Mutating a minibinder against an Aeromonas solute-binding protein

The target is the solute-binding protein family 3/N-terminal domain-containing protein from Aeromonas.

Target sequence: MKISWLLAGSLFCHGLWAQELTLTTGEYPPYCSETLKYQGLIPHVVSEAFKSEGVSVKFQFLPWKRAFRLSEEGVVDGTVHWYESSERRKTHLYSDPILSETYVWFYLKSAPLEWRGYQDLADRKLAAVSGYTYNADFFAAIAQVPLQVQFVTRLRQSFDLLLSGRADLTLENIDVGYYSLRQFYPVSTVDLFATHSKPVMKVEGHLLISRKRANADELIKTFNRGLAKLKASGQLEKMLLESRSGLYEP

Starting binder sequence: MPEFDQNDITPEEFMDILRAMVKNKNKEAAEEFLRSVIDTATEEVKKKVFDKLKADPEFAKALQELLSQ

Predicted structure:
Amino acid sequence: MKISWLLAGSLFCHGLWAQELTLTTGEYPPYCSETLKYQGLIPHVVSEAFKSEGVSVKFQFLPWKRAFRLSEEGVVDGTVHWYESSERRKTHLYSDPILSETYVWFYLKSAPLEWRGYQDLADRKLAAVSGYTYNADFFAAIAQVPLQVQFVTRLRQSFDLLLSGRADLTLENIDVGYYSLRQFYPVSTVDLFATHSKPVMKVEGHLLISRKRANADELIKTFNRGLAKLKASGQLEKMLLESRSGLYEP
Amino acid sequence: MPEFDQNDITPEEFMDILRAMVKNKNKEAAEEFLRSVIDTATEEVKKKVFDKLKADPEFAKALQELLSQ
């Protein structure tokens, strides 16, 4: 075939573009979960963005620290879904942001929350999950306000404390929080909860490609083109709305 | 999920946070903040911030007294 040998850069590269990338990830529903349809919103977006550029991907679900280590060592091509970090940039190239995550106060409708800033939380009871990675700004804020903080070991316990009146608020990503509430409780109980419309913080997650991959720069550019197409067509917004409405749930 | 890390914290910011927690007698927050630094920061960052704590032995004693309650 003339194109397979005369156009070796373009046509011989068709076989190379048919190669499958292996990416690691972990459990972070509804964003990433082996048991959700398409393995969750983020693997679905990543798959569609790469597919639109002729690249296929597969995901290995692992504990998060191991998922990162395999990518850092170059055992796999990359890992998803990670926040900004100067340390992680040393070993990985970062994609454009996939999704803006919004952290909010969850509270009961029967006990409305005033939230213009942390000073409004004085003498309130905060349920927080021990072992979560809170940023330094969160710790600085709770250190300066006379806020009662109770740490629990599981997310369900933080919501149980709200239902029992033993805590007034808990911090969580709005999508993770409502997904978790739907898993823990019947609809009538979920309806007792509200979130404050003023965010506590916003953070963006990324695809990371290992710097040990020789074409890492090209892969990041390829992904960003595909992601930009999903954003421009409205497909990303549609996928997000579908995830929020429970359509990824089995 | 370890999405945030403490690698950008300065020794001054670390001490300011701990001093506020000790002033407000917030044992559980201090324990969790220290755990977060230990679990998510590099050895280089941990050394910088903990050396700052060691350089203030009166405060380090006050912190230890809070944590032992």

Every structure and outcome here is a computed view of the interface, and none is a laboratory measurement.

1. What happens when the binder's second helix takes A to G at position 29 and F to H at position 33? In the starting sequence, our working design for now, A29 grazes target F139, I142 and F151, while F33 rests against F139. Predicted affinity is far lower, and the mutant cannot be placed reliably on the target. Glycine may loosen the helix and polar histidine may suit the oily surface poorly, but the two effects cannot be separated.

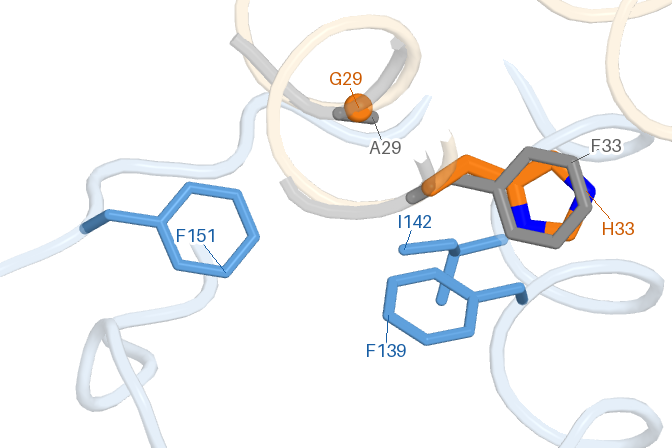
A to G at position 29 and F to H at position 33, laid onto the earlier pose, with old side chains gray, new ones orange and target F139, I142 and F151 blue. Dashes in these pictures mark polar contacts in a single prediction; some don't hold up in repeat predictions, and the text doesn't count them.

2. How does the binder fare with M to W at position 21 and E to L at position 28? Its M21 lies against target F139 and A143, and its E28 against target F151. This mutant underperforms in silico. No trustworthy pose emerges, so the contacts offer no explanation, although tryptophan might be too bulky for the space that flexible methionine fills.

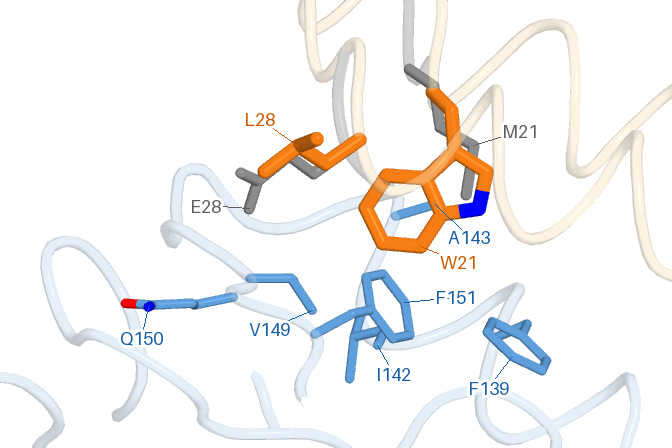
M to W at position 21 and E to L at position 28, near target F139, A143 and F151.

3. What if E to L at position 28 comes with Q to T at position 6? Binder E28 meets target F151, and Q6, in the binder's N-terminal loop, hydrogen bonds to the backbone of target Y134. The pair is computed to be strongly unfavorable, and again the binder's placement is uncertain. Threonine may be too short to make that bond, but the leucine could also be responsible.

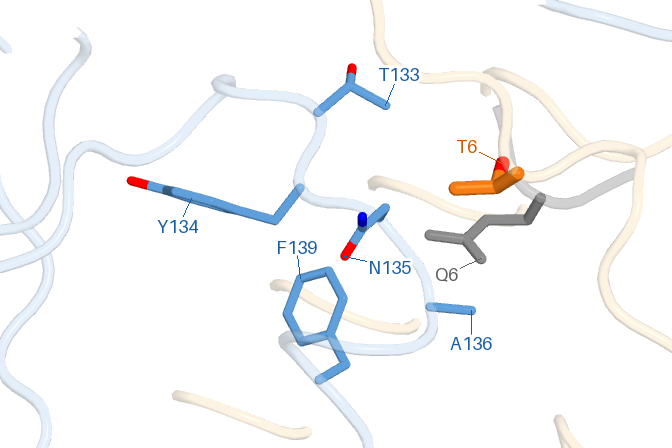
Q to T at position 6, beside target T133, Y134 and N135.

4. What follows from M to S at position 1 and E to W at position 32? Binder M1 touches target Y28. On the second helix, E32 hydrogen bonds to target S130 and the backbone of G131 while leaning on F139 and F151. Predicted affinity is far higher, and this mutant becomes the working design. The binder shifts, and W32 nestles among target L126, A128, Y134, F138, F139, I142, L147, V149 and F151, while S1 only brushes the target. Burying a large ring in this hydrophobic pocket is the likely gain, though the serine's share is not tested separately.

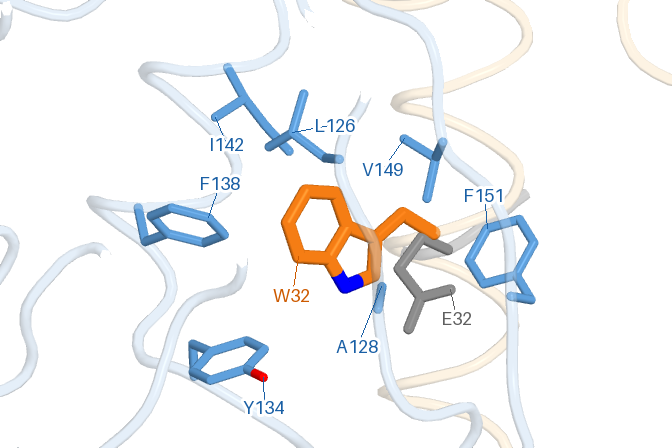
E to W at position 32, with the old binder laid onto the new pose, among target L126, Y134, F138, I142 and F151.

5. How does the complex respond to N to S at position 7 with W to E at position 32? Binder N7 now hydrogen bonds to target T133, and W32 occupies the pocket. These mutations are predicted to destabilize the complex greatly. The pose shifts, S7 bonds to target S85 and touches E87, and the glutamate resumes its former contacts around target S130 and G131. Position 32 has now changed in both directions with different partners, and the outcome follows the tryptophan each time, which suggests that filling the pocket outweighs those hydrogen bonds.

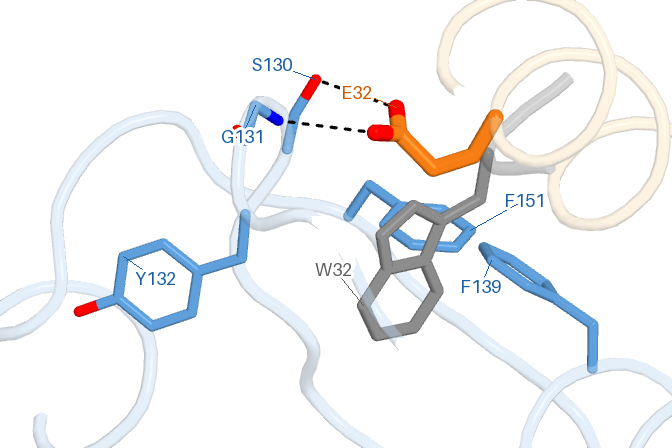
W to E at position 32, with the old binder laid onto the new pose, near target S130, G131, F139 and F151.

6. What does D to A at position 5 do on its own? In the working design, this loop aspartate makes only glancing contact with target R88. Predicted affinity is essentially unchanged, and the mutation is not kept. A5 touches target Y83, and binder E3 picks up target K65, W82 and R88, while binder S36 no longer presses on T133. The aspartate appears to contribute little in this pose, and the other changes may cancel out.

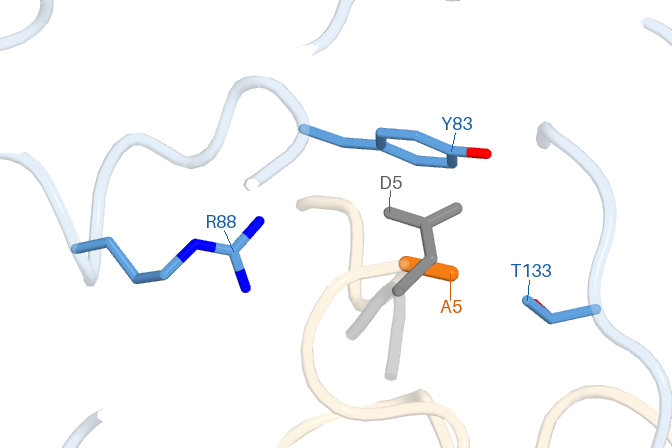
D to A at position 5, with target Y83, R88 and T133.

7. What would you expect from E to K at position 28 and S to T at position 36? Binder E28 now lies along target L147 and Q148. Binder S36 hydrogen bonds to target T133 and the backbone of Y132, and also touches F139. The mutant underperforms in silico by a wide margin. K28 meets target V149, and T36 sits against Y132 and T133 without either hydrogen bond. Threonine's extra methyl group may spoil a close polar fit, although the charge reversal at 28 could matter too.

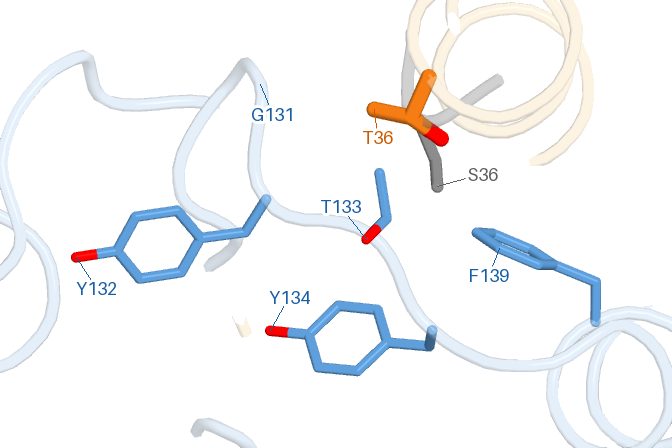
S to T at position 36, near target Y132, T133 and F139.

8. Where do D to R at position 5 and I to M at position 17 lead? Binder D5 skims target R88, and I17, on the first helix, covers target A136, F139 and A140. The combination is computed to be highly unfavorable. Yet R5 reaches target Y28 and Y83 and forms a salt bridge with E172, while M17 keeps the isoleucine's neighbors. These contacts do not explain the result; one possibility is the cost of holding two long, flexible side chains still.

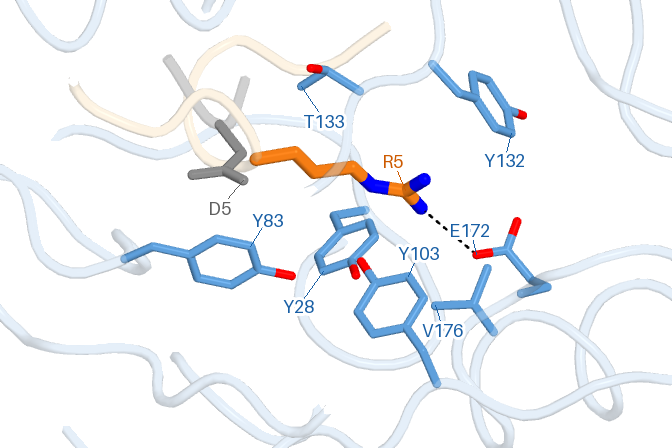
D to R at position 5, with target Y28, Y83 and E172.

9. What about F to L at position 4 together with S to F at position 36? Binder F4 just reaches target W82, while S36 makes its hydrogen bonds to target Y132 and T133. Predicted affinity is much lower. L4 finds target Y28, H81 and Y83. F36 stays against target T133 and F139 but has no hydroxyl to bond with, and binder N26 loses a bond to the backbone of target I142. As with threonine, losing the serine's bonds is a plausible cause, though the leucine may contribute.

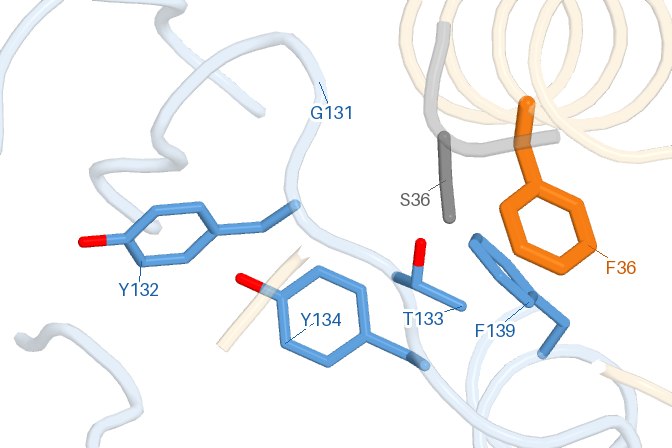
S to F at position 36, beside target Y132, T133 and F139.

10. How do E to L at position 28 and R to F at position 35 affect the working design? Binder E28 contacts target L147 and Q148, and R35 hydrogen bonds to target S130 while lying on F151. Together they are predicted to destabilize the complex severely. L28 touches target Q148 and V149, and F35 remains beside S130 and F151 without the hydrogen bond. That loss may matter, but every mutant carrying L28 has fallen behind, so the blame stays unassigned.

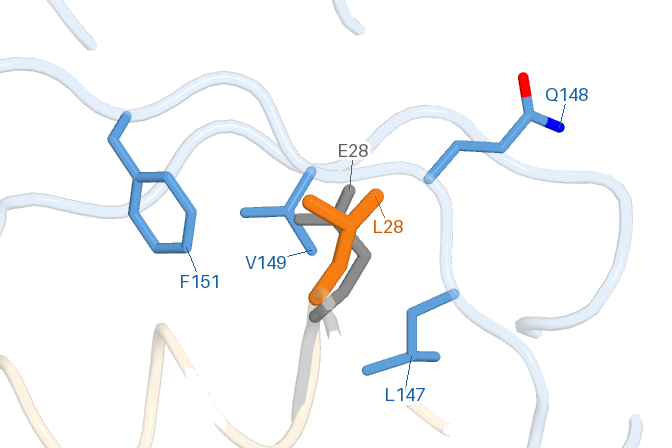
E to L at position 28, near target L147, Q148 and V149.

11. And if the mutations are F to I at position 4 and R to M at position 35? Binder F4 has its faint contact with target W82, and R35 engages target S130 and F151. The result is computed to be unfavorable. I4 settles among target Y83, T133, Y134 and N135, with a backbone hydrogen bond to T133. M35 keeps the arginine's neighbors but lacks its bond to S130. Both nonpolar replacements at 35 give up this bond, hinting that it is useful, though neither is tested alone.

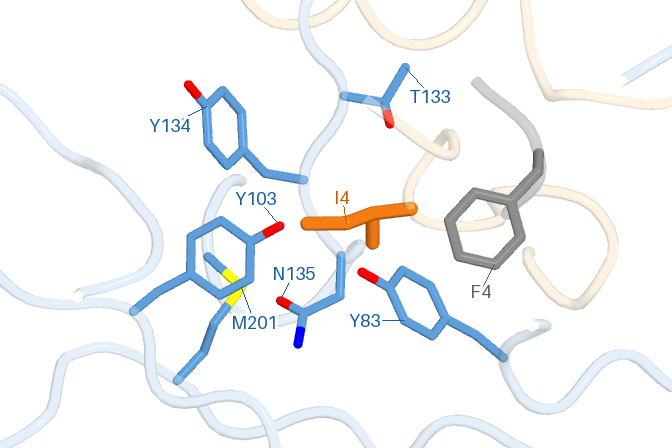
F to I at position 4, with the old binder laid onto the new pose, among target Y83, T133, Y134 and N135.

12. What comes of E to Y at position 28 and V to L at position 49? Binder E28 runs along target L147 and Q148, whereas V49, on the third helix, has no lasting contact with the target. The mutant outperforms in silico, and both mutations enter the working design. Binder Y28 spans target L147, Q148 and V149, binder N7 gains contacts with target Y134 and N135, and L49 stays off the interface. A broad ring with a polar tip may cover this edge better than glutamate, leucine or lysine, but L49 could also help from within the binder's fold.

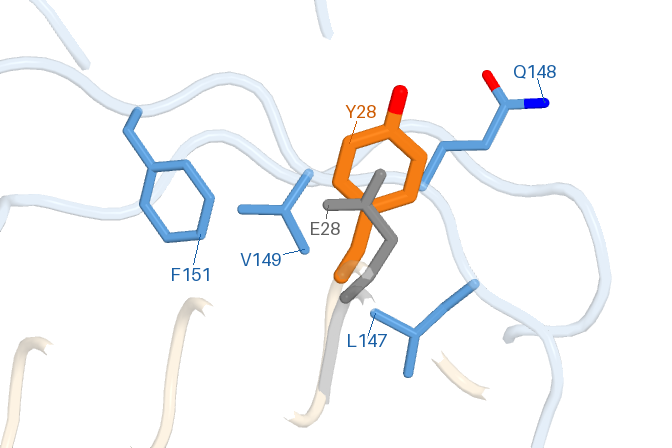
E to Y at position 28, with target L147, Q148, V149 and F151.

13. How do P to W at position 2 and N to T at position 24 compare with this working design? Binder P2 grazes target T133, and N24 hydrogen bonds to the backbone of target A143. Predicted affinity is lower. T24 preserves that bond, and W2 lodges among target Y28, W64 and Y83, hydrogen bonding to both tyrosines, while binder D5 leaves target T133. The contacts give no clear reason for the decline; perhaps proline's rigidity helps organize the loop.

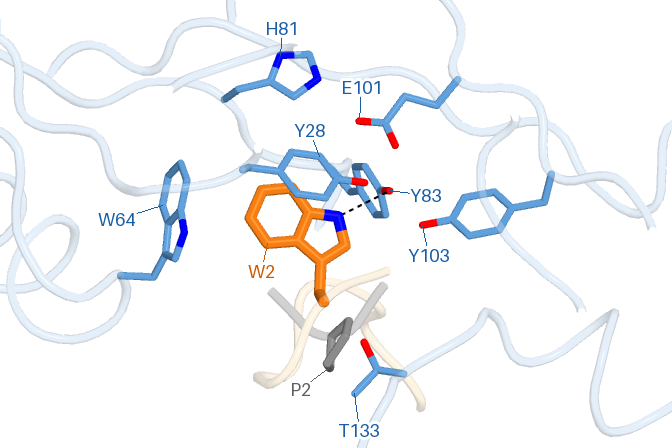
P to W at position 2, near target Y28, W64, Y83 and T133.

14. What is the effect of Q to I at position 6 alone? Here binder Q6 rests on target W82 and Y83 and hydrogen bonds to the backbone of Y83. The mutation is predicted to destabilize the complex. I6 lies against target F139 instead, and the loop rearranges: binder E3 gains target H81 and Y83, but F4 loses target W64 and N7 its bond to T133. This position seems to prefer a side chain that can hydrogen bond.

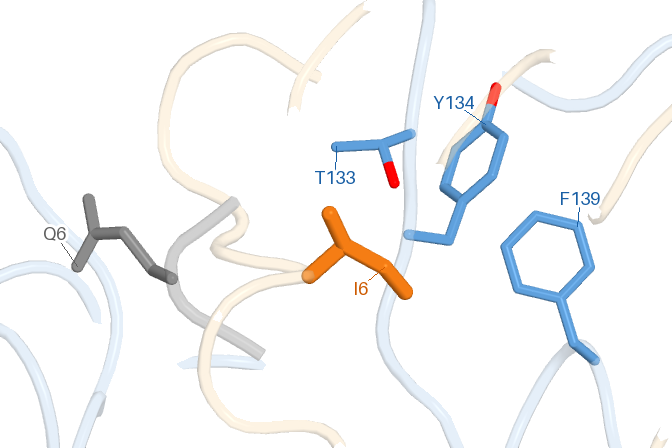
Q to I at position 6, with the old binder laid onto the new pose, beside target T133, Y134 and F139.

15. What does N to Y at position 26 bring? Binder N26, in the turn between the first two helices, hydrogen bonds to the backbone of target V145. In silico, the mutant underperforms heavily. Y26 spreads over target A143, Q144, V145 and P146, but the hydrogen bond is gone, and some N-terminal loop contacts slip as well. With no other mutation present, the likely lesson is that a compact polar anchor is worth more here than broader contact.

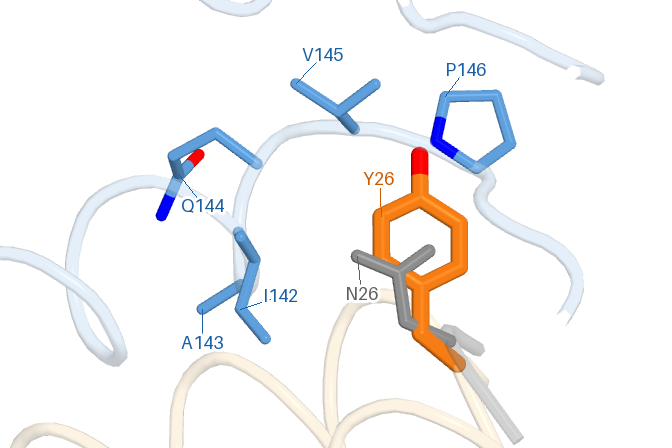
N to Y at position 26, with target A143, Q144, V145 and P146.

16. How does Q to H at position 6 turn out? The glutamine again starts against target W82 and Y83, bonded to the backbone of the latter. Predicted affinity is about the same, so the working design keeps Q6. In a shifted pose, H6 touches target F139, as isoleucine does, but also hydrogen bonds to T133 and the backbone of Y134. Those bonds may be why histidine is tolerated where isoleucine is not.

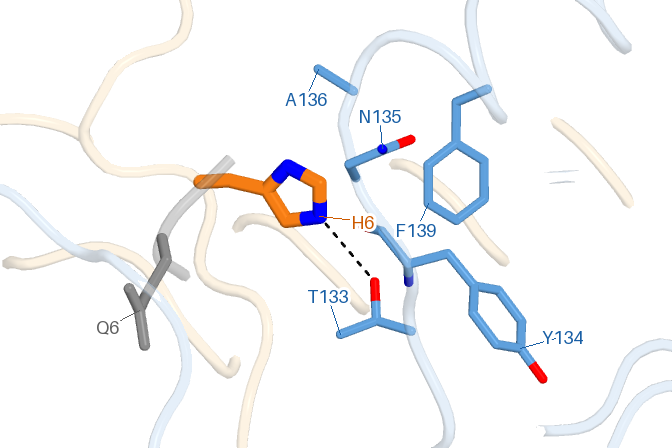
Q to H at position 6, with the old binder laid onto the new pose, near target T133, Y134 and F139.

17. What happens with E to R at position 13? This glutamate on the binder's first helix only brushes target A136. The mutation is computed to be favorable and joins the working design. R13 lies along target A136 and D137 and forms a salt bridge with D137. The pose shifts too, bringing binder E3 and F4 against target Y83. Replacing a negative charge near an aspartate with a positive one probably accounts for the gain.

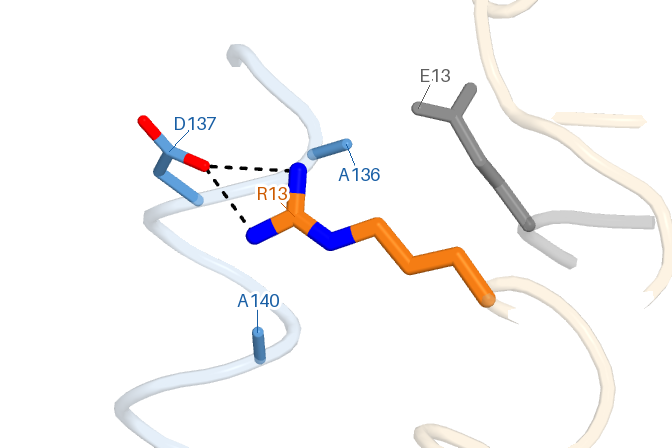
E to R at position 13, beside target A136, D137 and A140.

This mutant ranks best overall, with predicted affinity far higher than that of the start. It carries M to S at position 1, E to R at position 13, E to Y at position 28, E to W at position 32 and V to L at position 49.

Final binder sequence: SPEFDQNDITPERFMDILRAMVKNKNKYAAEWFLRSVIDTATEEVKKKLFDKLKADPEFAKALQELLSQ

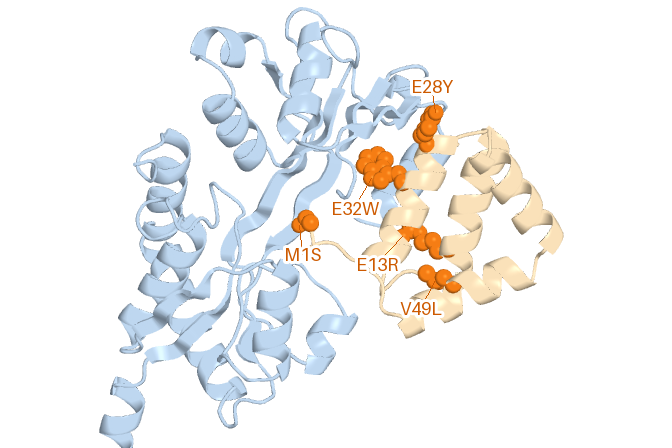
The whole final complex, with the target pale blue, the binder pale orange and the side chains that differ from the start as orange spheres.

What does this target want from a binder? Above all, the predictions favor tryptophan at binder position 32, in the hydrophobic pocket lined by target L126, Y134, F138, F139, I142, V149 and F151. Nearby, the binder's nonpolar I17, M21 and F33 gather around target F139. The predictions also favor arginine at 13, opposite target D137, and tyrosine at 28, against target V149 and F151, although the tyrosine's benefit is seen only together with L49.

Around that hydrophobic center, they favor hydrogen bonding side chains: asparagine at 26 for the target's backbone, glutamine or histidine at 6, and, on evidence from paired mutations only, serine at 36 and arginine at 35. In the final model, binder F4 seats the N-terminal loop among target Y83, Y103, Y134, M201 and V203, but this loop moves readily, and new contacts there are a poor guide to predicted affinity. What the predictions most consistently disfavor is emptying the pocket or trading a well-placed hydrogen bond for bulk.